The starting design was a 90-residue helical minibinder, modelled against a GNAT family acetyltransferase from Hymenobacteraceae. The long loop after its first helix lay across the target, with helices 1, 2 and 4 adding largely hydrophobic contacts around it.

Target: MIQIKPIAKELIPELVAYVMDFRKELFPMIDHGKLPHDLAHFEASYIEDKYAVFLVATDLSDTIVGTIGMRTYDHRFTHLNYERQLTTEVQKLYVEPSLRKVGLGTCLVSALKEEAERKGIEMLYLHTHPFLSGAQEFWAKQGFRLVCQDETPVYQAIHMELQLKELSENNINQHKATELKLT

Starting binder: SSFFSSFFGFKDFEVSFSDLDDEELEELVKFFMSELKKELKELLKRGKMDASEAKDFLSELLDSLAEASSPEEKLNVVYKYSQKLEKIFP

Co-folded model of the target and the binder:
Amino acid sequence: MIQIKPIAKELIPELVAYVMDFRKELFPMIDHGKLPHDLAHFEASYIEDKYAVFLVATDLSDTIVGTIGMRTYDHRFTHLNYERQLTTEVQKLYVEPSLRKVGLGTCLVSALKEEAERKGIEMLYLHTHPFLSGAQEFWAKQGFRLVCQDETPVYQAIHMELQLKELSENNINQHKATELKLT
Amino acid sequence: SSFFSSFFGFKDFEVSFSDLDDEELEELVKFFMSELKKELKELLKRGKMDASEAKDFLSELLDSLAEASSPEEKLNVVYKYSQKLEKIFP
Repeated sequence: MIQIKPIAKELIPELVAYVMDFRKELFPMIDHGKLPHDLAHFEASYIEDKYAVFLVATDLSDTIVGTIGMRTYDHRFTHLNYERQLTTEVQKLYVEPSLRKVGLGTCLVSALKEEAERKGIEMLYLHTHPFLSGAQEFWAKQGFRLVCQDETPVYQAIHMELQLKELSENNINQHKATELKLT
Repeated sequence: SSFFSSFFGFKDFEVSFSDLDDEELEELVKFFMSELKKELKELLKRGKMDASEAKDFLSELLDSLAEASSPEEKLNVVYKYSQKLEKIFP
């Protein structure tokens, strides 16, 4: 039996170590001697932000076997327009290799969607890359839709979104203008 | 795409790439630039590419990097140019 729930404060050090371990596995070519900012300030990043959450999946032995998190979107991609929507960015999805492709990733995303709905979040955003084979298909199966890529040669990232709430009439008009640009 | 993906420790889709901060992404860009330059040197050594072609390739890559506004965009530029190289030498 796998349980998925928000990280308890007393277990944050164990979770940070777990995340650093899977980051070393995933990105062995970078220096892991320093905590990235969000992990070094975990409570500010994932607890004190009222729209943020960090979920952990645990087995019967209380061993962490998967993660997913979200934080308020920072609007760093200026060609995307989420300023009129309460938007969080999905981050830190990881499933233990032995548990991949048997539904745990889908369960983690579903649990995150439930948290986002409870928090009144209107839009989930993420980006991925074409060199990560199958990532776009995985997120599409979760209901995320492709945001049209910028056709400039410097953009190869895949931006994806999931609308959780129907937009107001004002927001719909602004969203329609963005969609016309993207199609 | 196998050039790029062969350097990562994951082969499956239930991970996210957006976990790296700007400093870590810049490290990744530098790593892939170094690997791409090694590949250019190997192609020159094997006679598959001449010095003028390698110079033009690198010049276009550096110009595209100068246009990038974020580390994520820089990584995508390097990925694009790795694909160009793979098409020349499958």

Nothing here was measured: the structures and all changes in binding are computational predictions.

The first design put asparagine in place of Ser18, a loop residue against target His127, and glutamine in place of Glu27, which met target Ile30 and Asp31 from helix 2. The pair was computed to be favorable and became the current lead. Gln27 kept the old contacts, while Asn18 added hydrogen bonds to target Val90 and Gln91, perhaps because its longer amide side chain suits that strand.

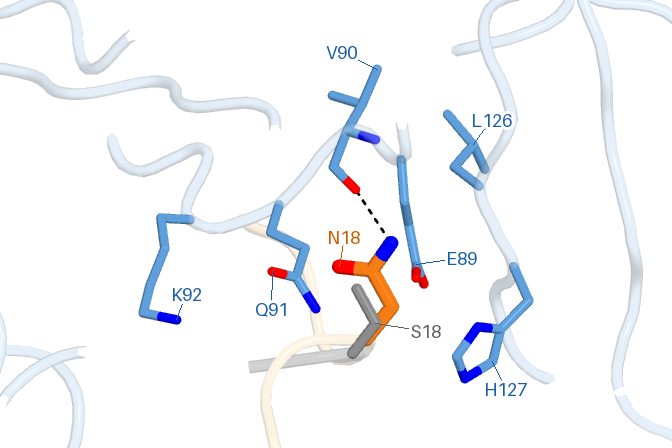
Asparagine in place of Ser18 near target Val90, Gln91 and His127, with the old side chain gray, the new one orange and target residues blue. Throughout, dashed lines are the polar contacts of just the one model drawn; the description keeps to bonds found in a majority of the models.

Next came isoleucine in place of Phe8, which touched target Phe27, Met29 and Phe131 from helix 1, and histidine in place of Lys80, which had no steady partner. The computed effect was neutral, so the lead stayed. Ile8 reached only Phe131, suggesting the ring was dispensable in this pose.

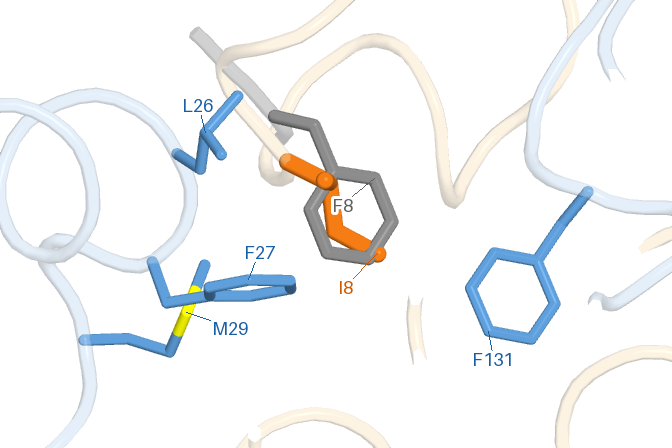
Isoleucine in place of Phe8, with target Phe27, Met29 and Phe131.

Another design had tryptophan in place of Phe10 (against target Leu26), isoleucine in place of Glu14 (hydrogen-bonded to target Val95 and Lys101) and tyrosine in place of Leu75 (helix 4, against target Phe131). It was computed to be unfavorable. Trp10 added target Glu25 and Tyr75 added His129, but Ile14 lay against Leu93 and Phe138 without the old hydrogen bonds, a possible cost.

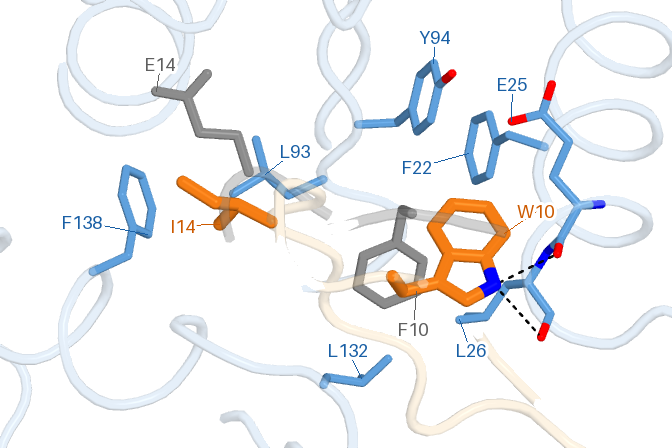
Isoleucine in place of Glu14 and tryptophan in place of Phe10, with target Glu25, Leu26, Leu93 and Phe138.

Tyrosine in place of Phe13, a loop residue on target Phe138, came with methionine in place of the hydrogen-bonding Asn18 and isoleucine in place of Asn76, beside target Tyr155. Predicted binding was essentially unchanged. Tyr13 almost lost contact and Ile76 moved to target Gln156 and Ala157. Met18 found target Phe27, His129 and Phe131, so new packing may have offset the losses.

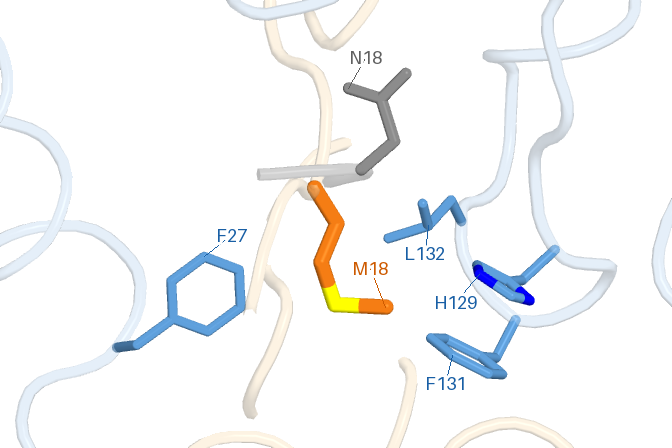
Methionine in place of Asn18 near target Phe27, His129 and Phe131, with the old binder overlaid on the new pose.

Glutamine went in place of both Glu23, salt-bridged from helix 2 to target Lys34, and Glu73, which grazed target Val154 and Tyr155 from helix 4. This was computed to be neutral. Gln73 stayed peripheral and the salt bridge vanished, so it probably contributed little.

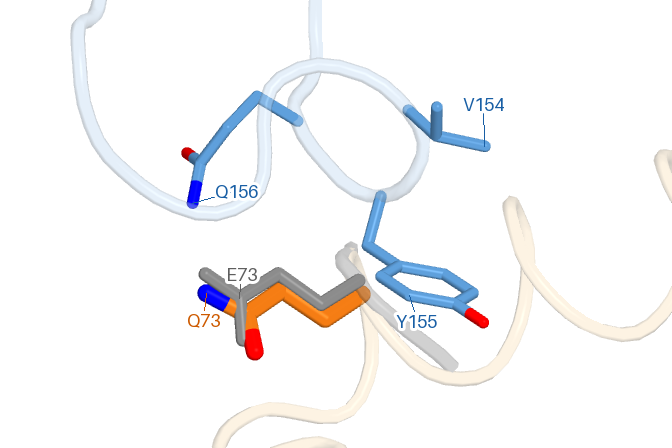
Glutamine in place of Glu73, with target Val154, Tyr155 and Gln156.

Then came glutamate in place of Asp19, a loop residue salt-bridged to target Arg23 and Lys92, glutamine in place of Glu72 (helix 4, on target Phe77) and isoleucine in place of Leu75 (on target Phe131). The prediction hardly moved. Glu19 lost the salt bridges but still touched both partners, Gln72 switched to target His129, and Ile75 kept Phe131. These charge pairs also looked expendable.

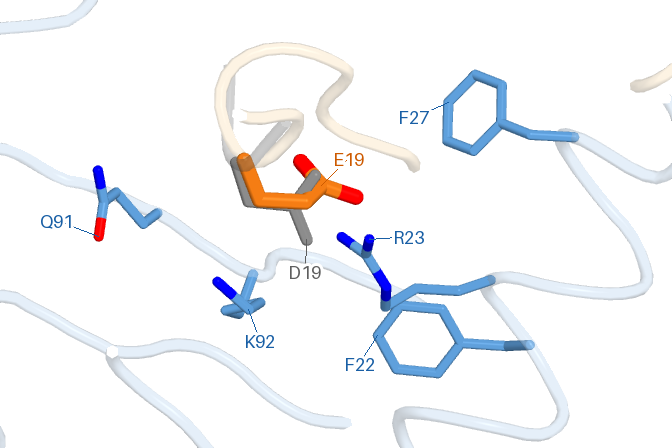
Glutamate in place of Asp19, with target Arg23 and Lys92.

One design combined arginine in place of Phe10 and phenylalanine in place of Val15, both loop residues on target Leu26, with aspartate in place of Phe31, on target Met29 from helix 2. The result was computed to be unfavorable. Arg10 bonded to the target backbone, Phe15 reached target Leu132, and the pose shifted, stripping contacts from helix 1. Asp31 left a charge against Met29, plausibly a poor match.

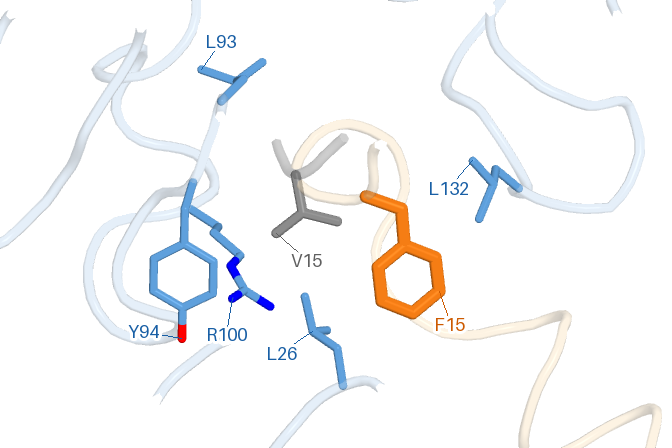
Phenylalanine in place of Val15, with target Leu26, Tyr94 and Leu132.

Tyrosine in place of Phe17, a loop residue among target Phe27, Phe131 and Leu132, was paired with proline in place of the peripheral Glu73. The computed outcome was level with the lead. Tyr17 traded Phe131 for Leu26 and Pro73 rested on target Tyr155, apparently an even exchange.

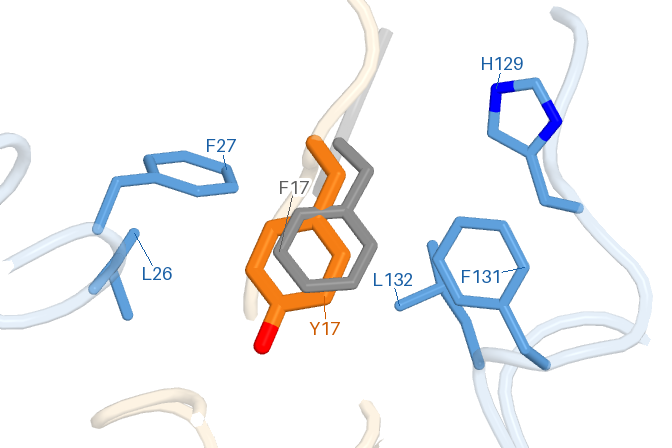
Tyrosine in place of Phe17, with target Leu26, Phe27, Phe131 and Leu132.

Three loop mutations followed: isoleucine in place of Glu14 (bonded to target Val95 and Lys101), threonine in place of Ser16 (bonded to target Lys92 and Leu93) and leucine in place of Phe17 (in the cluster around target Phe131). Together they were computed to be favorable, giving a new lead. The pose shifted. Ile14 now met target Leu26, Phe27 and Leu132, Thr16 bonded to the His127 backbone, and Leu17 added His129. Binder Val15 now sat against target Ala135, Phe138 and Trp139. Since Ile14 had also appeared in an unfavorable design, its value probably depended on its neighbors.

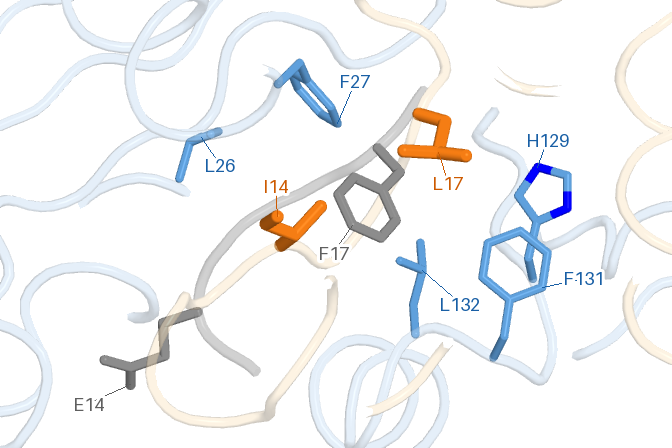
Isoleucine in place of Glu14 and leucine in place of Phe17 near target Leu26, Phe27 and Leu132, with the old binder overlaid on the new pose.

On that background, leucine in place of Val15 joined aspartate in place of Ser64, which brushed target Tyr155 from helix 3, and serine in place of Asn76, bonded to target His129, Tyr155 and Gln156. This set was computed to be favorable and became the lead. Leu15 kept valine's partners, perhaps filling the hydrophobic site more fully. Asp64 touched target Val154, and Ser76 lost the hydrogen bonds, though binder Glu72 gained one to target His127. No mutation can take sole credit.

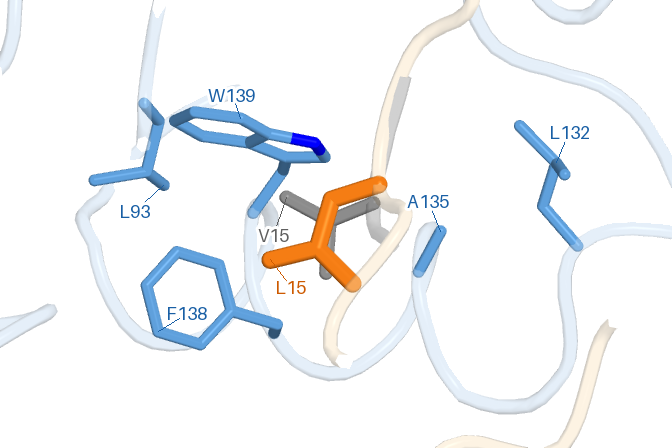
Leucine in place of Val15, with target Ala135, Phe138 and Trp139.

Next were tyrosine in place of Phe7 (helix 1, on target Phe27 and Met29), aspartate in place of Leu15 (in the Trp139 site) and lysine in place of Glu67 (helix 3, grazing target Pro153 and Val154). They were computed to be strongly unfavorable. Tyr7 lost Phe27 and Lys67 remained marginal. Asp15 hydrogen-bonded to target Thr128 and Trp139 but left Ala135 and Phe138, and burying a charge there was probably costly.

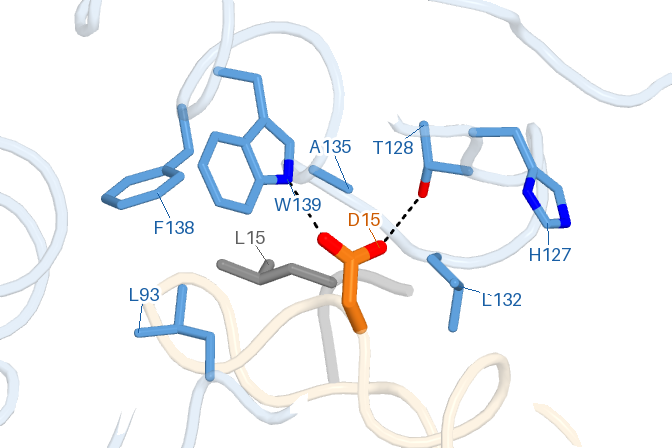
Aspartate in place of Leu15, with target Thr128, Ala135, Phe138 and Trp139.

The same mutations at 7 and 67 were then tried with glycine in place of Asp12, a loop residue barely reaching target Leu26 and Arg100. The combination was computed to be unfavorable. Tyr7 bonded to the target's Leu26 backbone but again lost Phe27, Lys67 touched Val154, and Gly12 had no steady partner. The milder loss with Leu15 intact hinted that Asp15 had added harm.

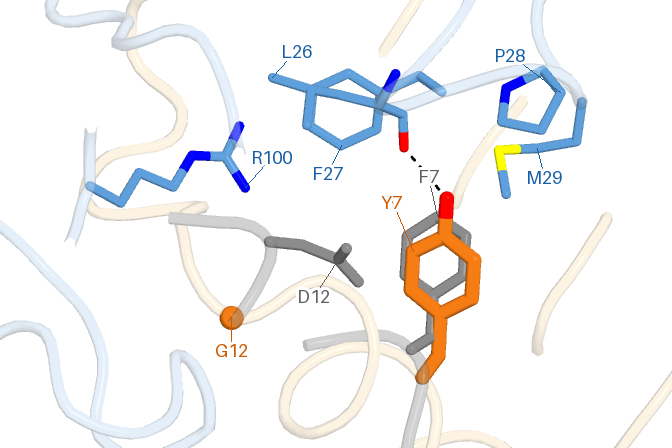
Tyrosine in place of Phe7 and glycine in place of Asp12, with target Leu26, Phe27, Met29 and Arg100.

Asparagine in place of Leu15, in the Trp139 site, was combined with aspartate in place of Glu23, the partner of target Lys34. This was computed to be unfavorable. Asp23 lost the salt bridge, and Asn15 held only target Trp139. Losing that bridge had been harmless earlier, so polarity at 15 was the likelier cause.

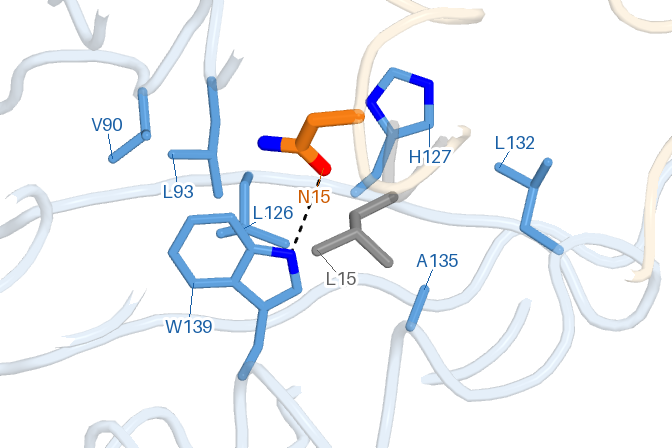
Asparagine in place of Leu15, with target Leu93, Ala135 and Trp139.

Another design placed phenylalanine in place of Lys11 (loop, backbone-bonded to target Arg100), methionine in place of Phe31 (on target Met29) and tryptophan in place of Glu73 (on target Val154 and Tyr155). The computed effect was strongly unfavorable. Met31 kept its partner and Trp73 traded Tyr155 for Thr152. Phe11 moved to target Phe27, Phe131 and Leu132, possibly competing with binder Phe7 and Phe8, which both lost contacts.

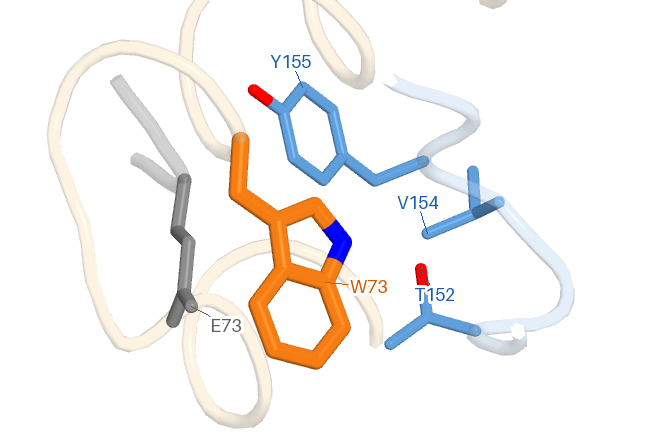
Tryptophan in place of Glu73, with target Thr152, Val154 and Tyr155.

Glutamine in place of Thr16, on target Trp139, came with methionine in place of Asp21, a loop residue without a steady partner, and histidine in place of Glu72, bonded to target His127 and Tyr155. This was computed to be highly unfavorable. Gln16 kept Trp139 and Met21 found target Pro36, but His72 lost Tyr155. The pose shifted and binder Phe7 came away, which may explain the drop.

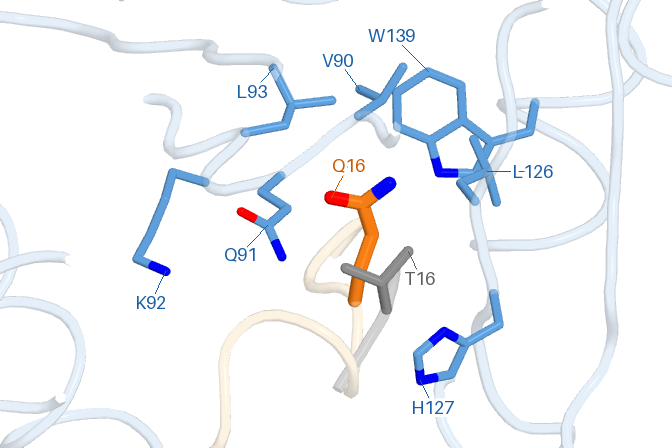
Glutamine in place of Thr16, with target Leu93, His127 and Trp139.

Leucine in place of Phe8, now on target Phe131 and Leu132 and backbone-bonded to Ser133, accompanied arginine in place of the unengaged Asp21 and leucine in place of the salt-bridging Glu23. The design was computed to be strongly unfavorable. The pose shifted, Leu8 lost Leu132 and Ser133, and Leu23 had no steady partner. Arg21 paired with target Asp74 and Glu89 but approached Arg71 and Arg76, so repulsion may have contributed.

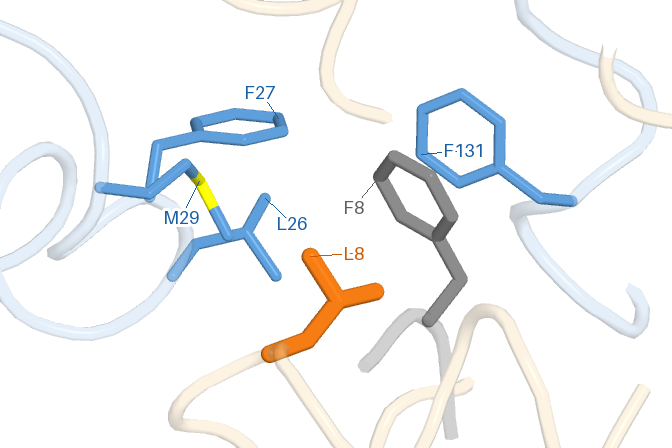
Leucine in place of Phe8 near target Phe27 and Phe131, with the old binder overlaid on the new pose.

The best design overall carried Ile14, Leu15, Thr16, Leu17, Asn18, Gln27, Asp64 and Ser76. It was computed to be far more favorable than the start, with a confidently predicted interface.

Final binder: SSFFSSFFGFKDFILTLNDLDDEELEQLVKFFMSELKKELKELLKRGKMDASEAKDFLSELLDDLAEASSPEEKLSVVYKYSQKLEKIFP

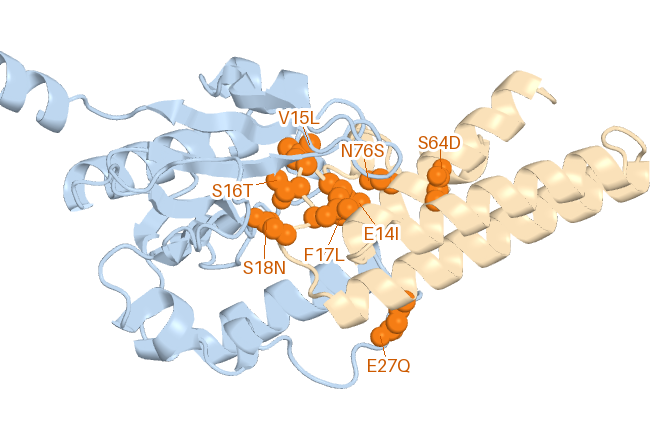
The final complex, with the target pale blue, the binder pale orange and side chains differing from the start as orange spheres.

For this target, the predictions favor a hydrophobic binder loop: Phe13 against target Leu93, Val95 and Phe138, aliphatic side chains at 14 and 17 on the patch formed by target Leu26, Phe27, Phe131 and Leu132, and above all leucine at 15 against target Ala135, Phe138 and Trp139. Around that, they favor binder Asn18 bonding to target Glu89 and Val90, phenylalanines at 7 and 8 covering target Phe27, Met29 and Phe131, and binder Glu72 bonding to target His127 and Tyr155. The salt bridges from binder positions 19 and 23 appeared optional in the earlier pose. The predictions argue against polar residues at 15 and, less certainly because the mutations came in groups, against tyrosine at 7, an aromatic at 11, larger residues at 21, or anything that dislodges helix 1.